# Reshaping a nanobody against a Fructobacillus DUF2969 protein

The target is a DUF2969 domain-containing protein from Fructobacillus.

Target sequence: MSKKNQSFAVSLKKEGDLVKVFVDEREIGQIEENQGTFAGTLGKQVVIASAQSEDEALQAMLASYNLYY

Starting nanobody, numbered sequentially along the chain: QVQLVESGGGSVQAGGSLRLSCAASGTTSSIYLVGWFRQAPGKEREGVAALNVDSGIAYYADSVKGRFTVSLDNAKNTVYLQMNSLKPEDTALYYCAARVSSNYYSIFGDDYDYWGQGTQVTVSA

In silico complex, binder last:
Amino acid sequence: MSKKNQSFAVSLKKEGDLVKVFVDEREIGQIEENQGTFAGTLGKQVVIASAQSEDEALQAMLASYNLYY
Amino acid sequence: QVQLVESGGGSVQAGGSLRLSCAASGTTSSIYLVGWFRQAPGKEREGVAALNVDSGIAYYADSVKGRFTVSLDNAKNTVYLQMNSLKPEDTALYYCAARVSSNYYSIFGDDYDYWGQGTQVTVSA
């Protein structure tokens, strides 16, 4: 395990079946569970349609967020 | 085969700070997500903070963002929850939990594989 990972601090706000995702108090997107998989979006763009876990969806969203912002 | 023991709970006035510890033992190399949960009397248990120990990403419930910080001491196999600017509504029994399975899950879901016994935090006005 790496001793010094770059880390994100992510806030999650559950609103029904939707989880809003915040970085630095800015809403960057959301996660929606759909039939046992997780879709992650940044703004209106679907970044991952069928992740196997919320964590996988979040990691994909954060990777894409880093590239554009 | 993972045992989790919480410590560091206690009583503090509003605005104060506490640091909770979650000491892990057993097959700790299989842990990839550690979560902190809390349950106040008459309320549902809720997730508070979590740390993916592989990626280093920390997750926080909206209610505690900016006030709580989760961190890991690999040498001690211990995850900490630093709680600052405590409020009376933070009063609860706090649990740490560990996830080693990779099935369908949410970050703050109830399907963690191992749970500690809990440590009480009481914040007075």

Every structure and change in binding described here is a computer prediction, not a measurement.

## CDR2 and CDR3

Would ordering the G56H and S106R mutant give us a better binder than the starting design? In CDR2, G56 only grazes the target's S7 and F8, while in CDR3, S106 rests against the target's E54.

Yes, a better binder is predicted, and both substitutions enter the running best. R106 lies against the target's F38 and forms salt bridges with E33 and E54, and the binder's Y104 now reaches E33 too. H56 merely brushes the target's Q6. A positive charge between glutamates is the likelier source of the gain, though neither substitution is tested alone.

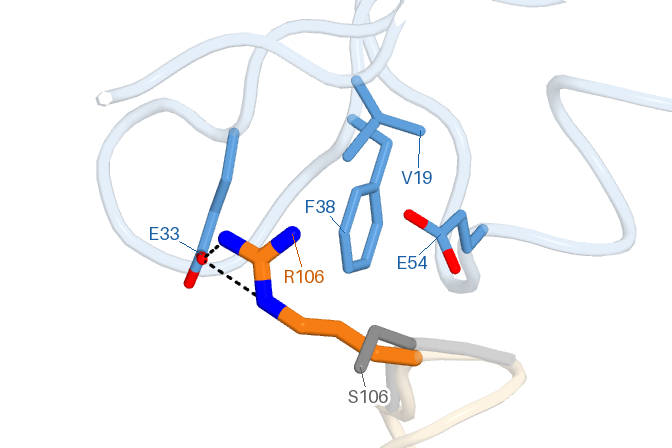
S106R near the target's E33, F38 and E54, with the old side chain gray, the new one orange and target residues blue. Here and below, any dashes link polar atoms that lie close in one sampled model; the discussion ignores those that don't recur across predictions.

What do A58K and R106G do to complex formation? The binder's A58 makes a backbone hydrogen bond with V10 in a target strand, and R106 holds the new salt bridges.

Complex formation is predicted to be strongly disfavoured, with no reliable docking arrangement. Glycine gives up the arginine's charge and may loosen CDR3, while lysine could disturb the strand pairing. Either might be responsible.

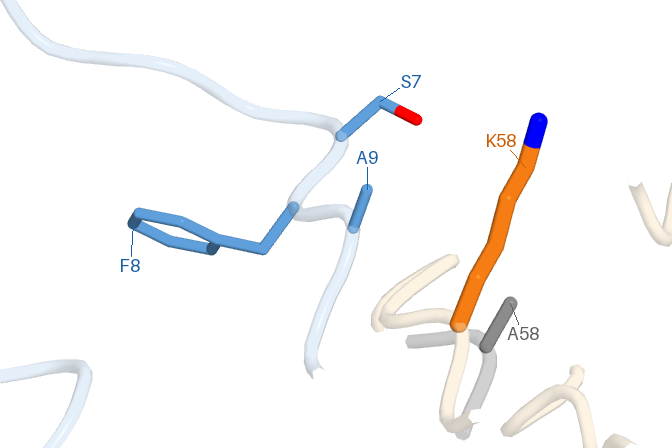
A58K beside the target's S7, F8 and A9.

Would a mutant with Y105Q and R106I be preferred over the running best? The binder's Y105 lies against the target's S53 and D55, hydrogen-bonds to D55 and makes a backbone bond with E54. R106 pairs with the target's glutamates.

No, the running best is predicted to bind better. Q105 keeps the backbone bond but trades S53 and D55 for F38. I106 still touches F38 and E54 but cannot form salt bridges, and the binder's Y104 loses E33. The lost polar contacts probably explain the decline.

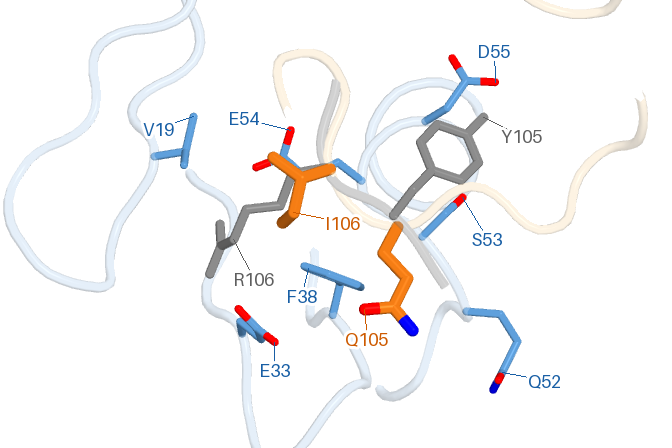
Y105Q and R106I among the target's E33, F38, S53, E54 and D55.

How do S55N and I57Y affect affinity? In CDR2, S55 skims the target's Q59, and I57 sits against Q59 and L62 on the same helix.

Predicted affinity decreases. N55 stays peripheral, while Y57 keeps L62 and swaps Q59 for F8. Farther away, the binder's Y104 loses E33, its Y59 loses packing with D55, and its R106 comes near the target's like-charged K14. The bulkier ring may nudge the whole nanobody out of place.

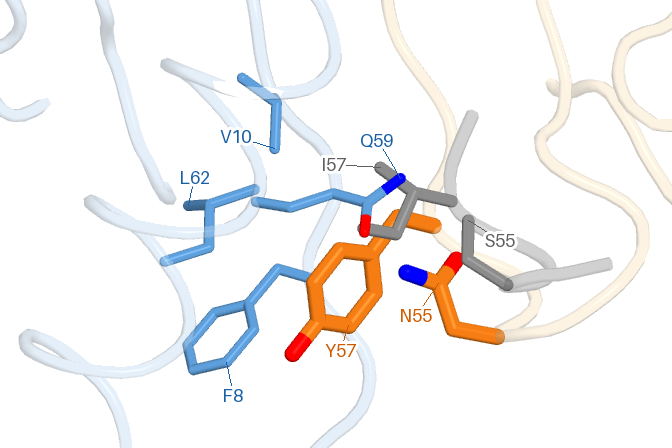
I57Y and S55N with the target's F8, V10, Q59 and L62.

## Around the target's acidic residues

Would ordering Y104R with R106P get us a better binder? The binder's Y104 hydrogen-bonds to the target's E33 and nestles against G36 and F38, beside the salt bridges of R106.

No, the prediction is a far worse binder, without a dependable bound structure. An arginine at 104 evidently cannot make up for what this pair removes. The aromatic ring is gone, and proline both drops the charge at 106 and constrains the backbone, which may distort the loop.

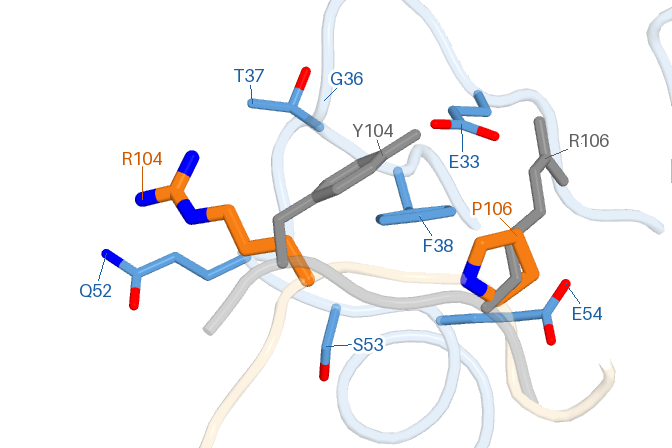
Y104R and R106P near the target's E33, G36, F38 and E54.

How does complex formation fare with N103R and I107K? The binder's N103 lightly touches the target's Q52 and S53. I107 fits among the target's L12, E54, D55 and L58, and its backbone hydrogen-bonds to E54.

It is predicted to be heavily disfavoured, and no convincing complex emerges. Despite the nearby acids, the spot that holds I107 is partly lined by leucines, where burying a charge is probably costly. R103 may contribute as well.

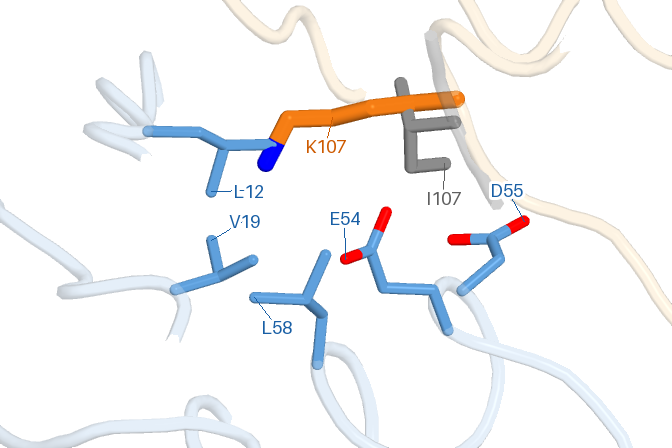
I107K, overlaid on the earlier design's pose, with the target's L12, E54, D55 and L58.

Would Y59R with Y104E engage the target better than the running best? The binder's Y59 contacts the target's V10, L12 and L58 and hydrogen-bonds to D55, while Y104 meets E33, G36 and F38.

No, the running best is expected to bind far better, and the mutant finds no trustworthy placement. Arginine might pair with D55 but is a poor substitute for a ring on hydrophobic residues. Glutamate at 104 would face the like-charged E33. Both are plausible causes.

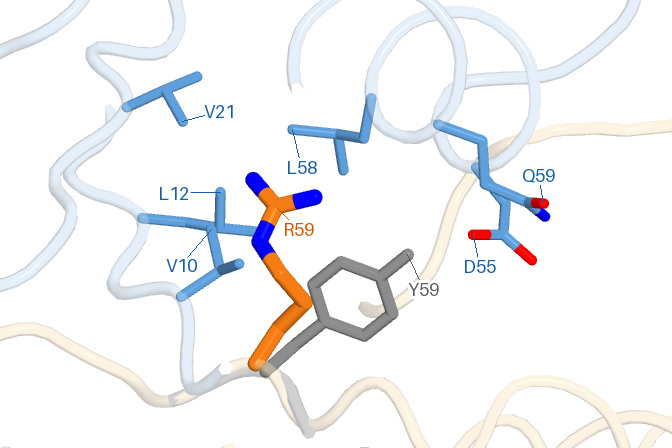
Y59R, overlaid on the earlier design's pose, with the target's V10, L12, D55 and L58.

## Between the target's strand and helix

What is the effect of I107S alone on affinity? The binder's isoleucine spans the gap between the target's L12 on the strand and E54, D55 and L58 on the helix.

Predicted affinity falls sharply, and the complex can no longer be modelled with confidence. Here the effect belongs to a single position. Serine could in principle keep the backbone bond to E54, so the missing hydrophobic bulk is the likely problem.

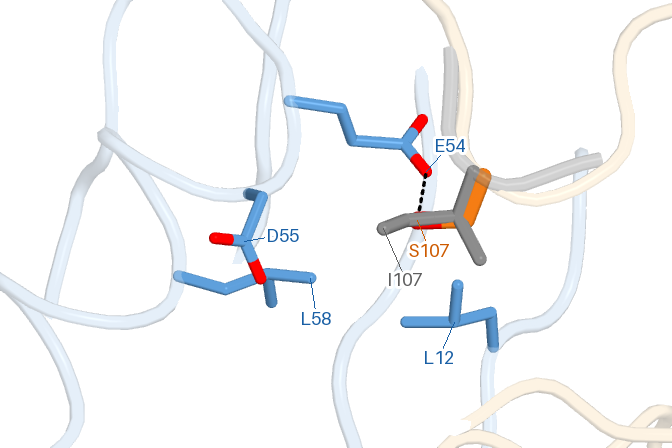
I107S with the target's L12, E54, D55 and L58.

Would a mutant carrying I57M and I107N be a better binder to order? The binder's I57 touches the target's Q59 and L62, and I107 occupies the hollow by L12 and L58.

No, it is predicted to be much worse, with no settled binding position. Asparagine is closer to isoleucine in size than serine is, but remains polar, which suggests that 107 needs greasiness as well as volume. The effect of M57 cannot be separated out.

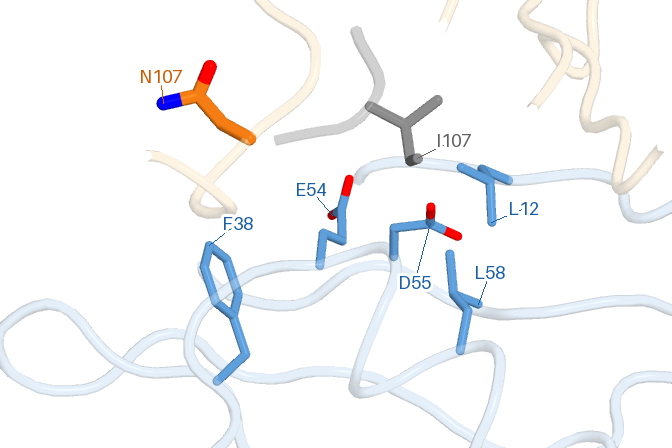
I107N, overlaid on the earlier design's pose, with the target's L12, F38, E54, D55 and L58.

What happens to complex formation when A58K joins I107S? The binder's A58 pairs through its backbone with the target's V10, and I107 leans on L12 and the helix.

Complex formation is predicted to suffer badly, again without a credible docked structure. I107S does this by itself, so we learn little about K58 except that it offers no rescue.

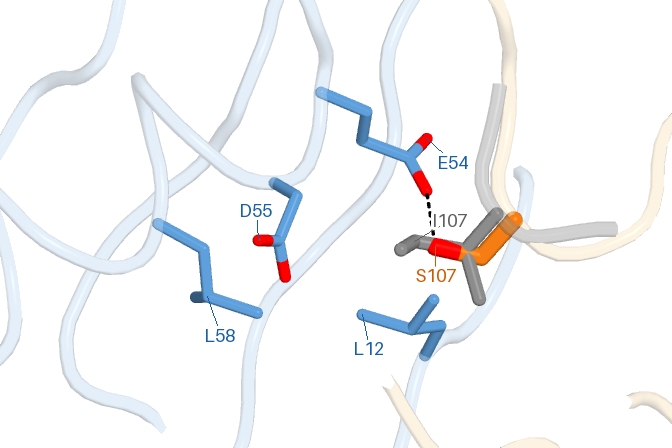
I107S, from the mutant that also carries A58K, beside the target's L12, E54, D55 and L58.

## The rim of the interface

Would Y104F with R106S be preferred over the running best? Both of these binder residues contact the target's E33 and F38, with Y104 hydrogen-bonding to E33 and R106 forming salt bridges to E33 and E54.

No, the running best is predicted to bind much better. F104 shifts to the target's D55, S106 touches only E54, and the binder's Y59 loses its packing with D55. Removing the hydroxyl and the charge together leaves E33 without either partner, which probably lets the loop slip.

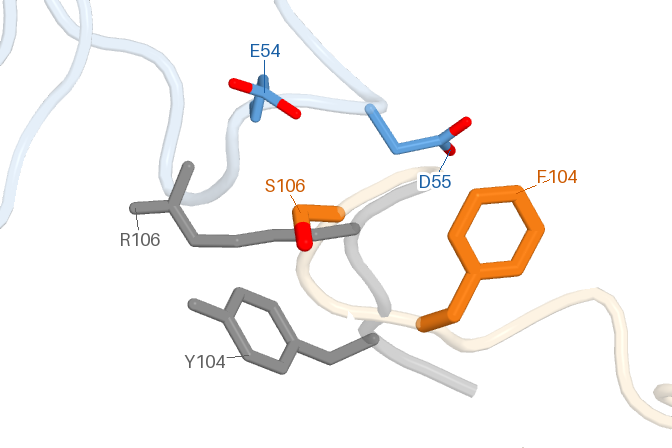
Y104F and R106S near the target's E54 and D55, with the old binder overlaid on the new pose.

How does S55A change affinity? The binder's S55 makes only glancing contact with the target's Q59.

Predicted affinity increases, and S55A joins the running best. Alanine touches Q59 just as lightly, so the contacts do not explain the gain. Perhaps shedding a hydroxyl that has no target partner makes this edge easier to bury.

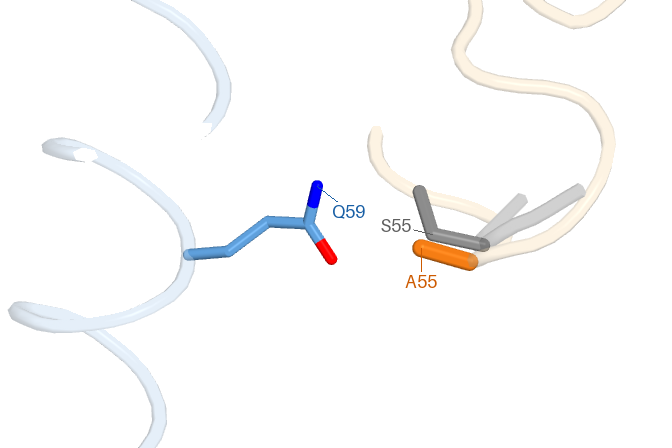
S55A next to the target's Q59.

Would ordering L33F with N103G improve on what we have now? Neither the binder's L33, in CDR1, nor its N103 has a steady contact with the target.

No, a worse binder is predicted. F33 reaches the target's D55, and G103 faintly touches Q52 and S53. A large nonpolar ring may be a poor neighbour for that aspartate, although this pair cannot show which substitution is at fault.

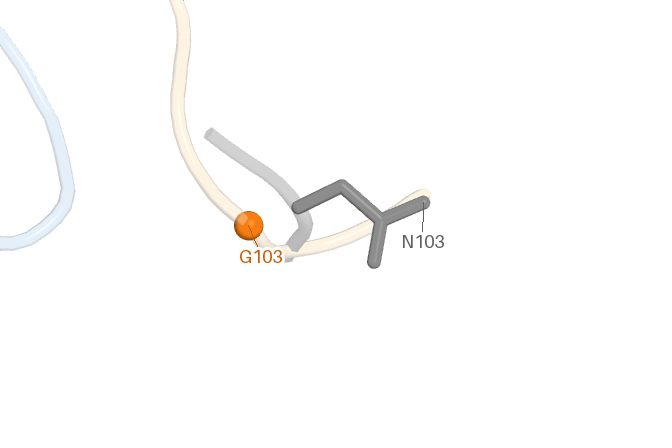
N103G, with no target residue close enough to be drawn.

What does Y105F do to complex formation? The binder's Y105 rests on the target's S53 and D55, with a hydrogen bond to D55 and a backbone bond to E54.

Complex formation is predicted to be disfavoured. F105 keeps the packing and the backbone bond but loses the hydrogen bond to D55. The binder's Y32 picks up a bond to D55, and its Y104 gains a backbone bond with the target's Q52, yet these apparently do not compensate in this version of the loop.

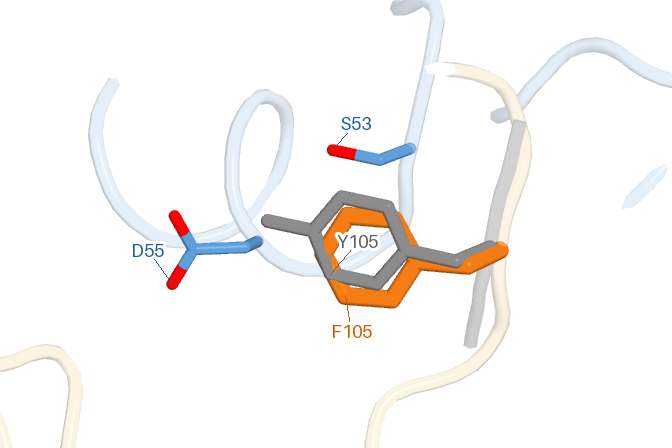
Y105F beside the target's S53 and D55.

Would L33F by itself be preferred over the running best? The binder's L33 has no consistent partner on the target.

No, the running best is predicted to bind better. F33 again meets the target's D55, and the binder's Y105 gains contact with F38, but Y104 loses E33 and G36. The larger side chain seems to displace CDR3, and could account for the earlier decline with N103G.

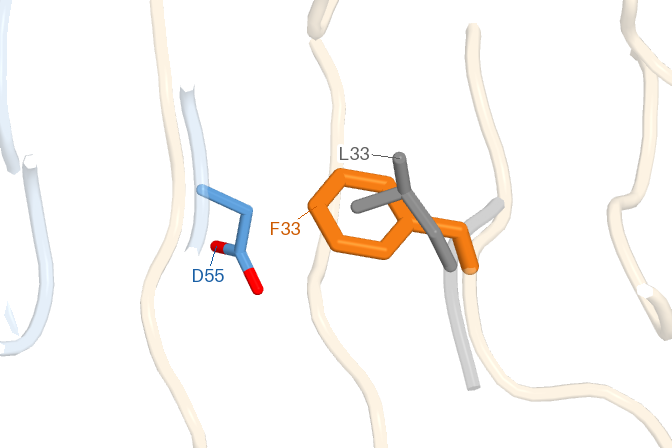
L33F next to the target's D55.

What is the effect on affinity of combining N103G and Y105F? The binder's N103 has no lasting target contact, while Y105 touches the target's S53, bonds to D55 and pairs with the backbone of E54.

Predicted affinity increases, and both substitutions pass into the running best. G103 grazes Q52 and S53, F105 retains only the backbone bond, and the binder's L33 now touches D55. R106 even loses its salt bridge with E33, and I107 its contact with L58, so the contacts offer no clear explanation. Since Y105F alone is unfavourable, glycine may let the loop settle in a way that suits phenylalanine. N103G is never tested alone.

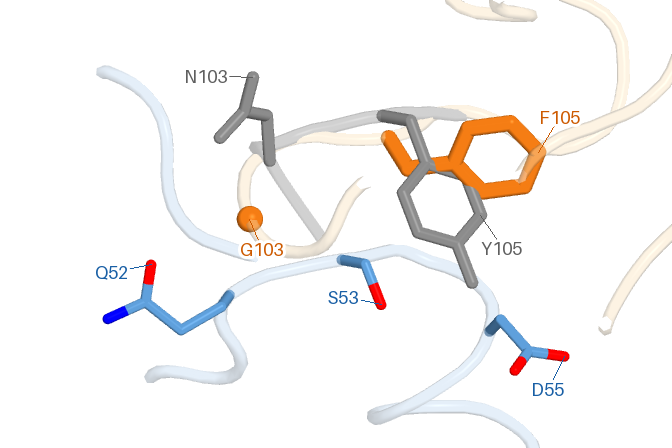
Y105F and N103G with the target's Q52, S53 and D55.

## CDR2 along the target's strand

Would ordering H56T with I57F give us a better binder? In the running best, H56 makes a backbone hydrogen bond with the target's F8, and I57 lies against Q59 and L62.

No, a far worse binder is predicted, and its position on the target is uncertain. As with tyrosine earlier, a ring at 57 may crowd the space between strand and helix. Branched threonine could also alter the backbone at 56, so the cause remains open.

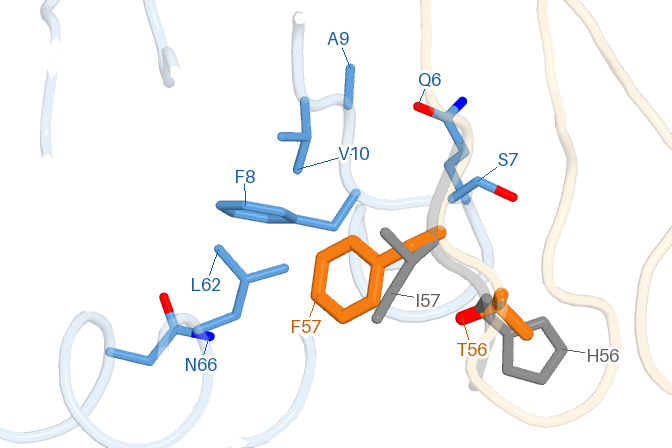
I57F and H56T, overlaid on the earlier design's pose, with the target's S7, F8, V10 and L62.

## What this target wants from a binder

The best design overall carries S55A, G56H, N103G, Y105F and S106R. It is predicted to bind far better than the starting nanobody, through a confidently modelled interface.

Final sequence: QVQLVESGGGSVQAGGSLRLSCAASGTTSSIYLVGWFRQAPGKEREGVAALNVDAHIAYYADSVKGRFTVSLDNAKNTVYLQMNSLKPEDTALYYCAARVSSGYFRIFGDDYDYWGQGTQVTVSA

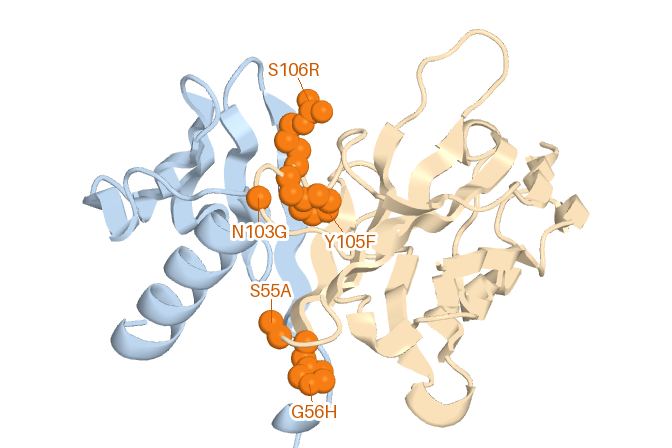
The whole final complex, with the target pale blue, the binder pale orange and side chains that differ from the start as orange spheres.

The predictions favor a binder that pairs with the target's strand, using the backbones of H56, A58, Y60 and D62 to meet F8, V10 and L12. Beside that seam, they favor hydrophobic cover for the target's L12 from Y59, I107 and F108, with Y59 also hydrogen-bonding to D55. The clearest requirement is a bulky nonpolar residue at 107, where every mutant with a polar or charged replacement fares far worse.

Facing the target's E33, F38 and E54, the predictions favor tyrosine at 104 and arginine at 106, though the evidence comes from paired substitutions. At the edges they favor alanine at 55 and isoleucine at 57, and phenylalanine at 105 only in the company of glycine at 103.

They argue against phenylalanine at 33 and, less directly, against rings at 57 or charges in place of the tyrosines at 59 and 104. Positive charge appears useful where it can reach the glutamates without displacing hydrophobic packing.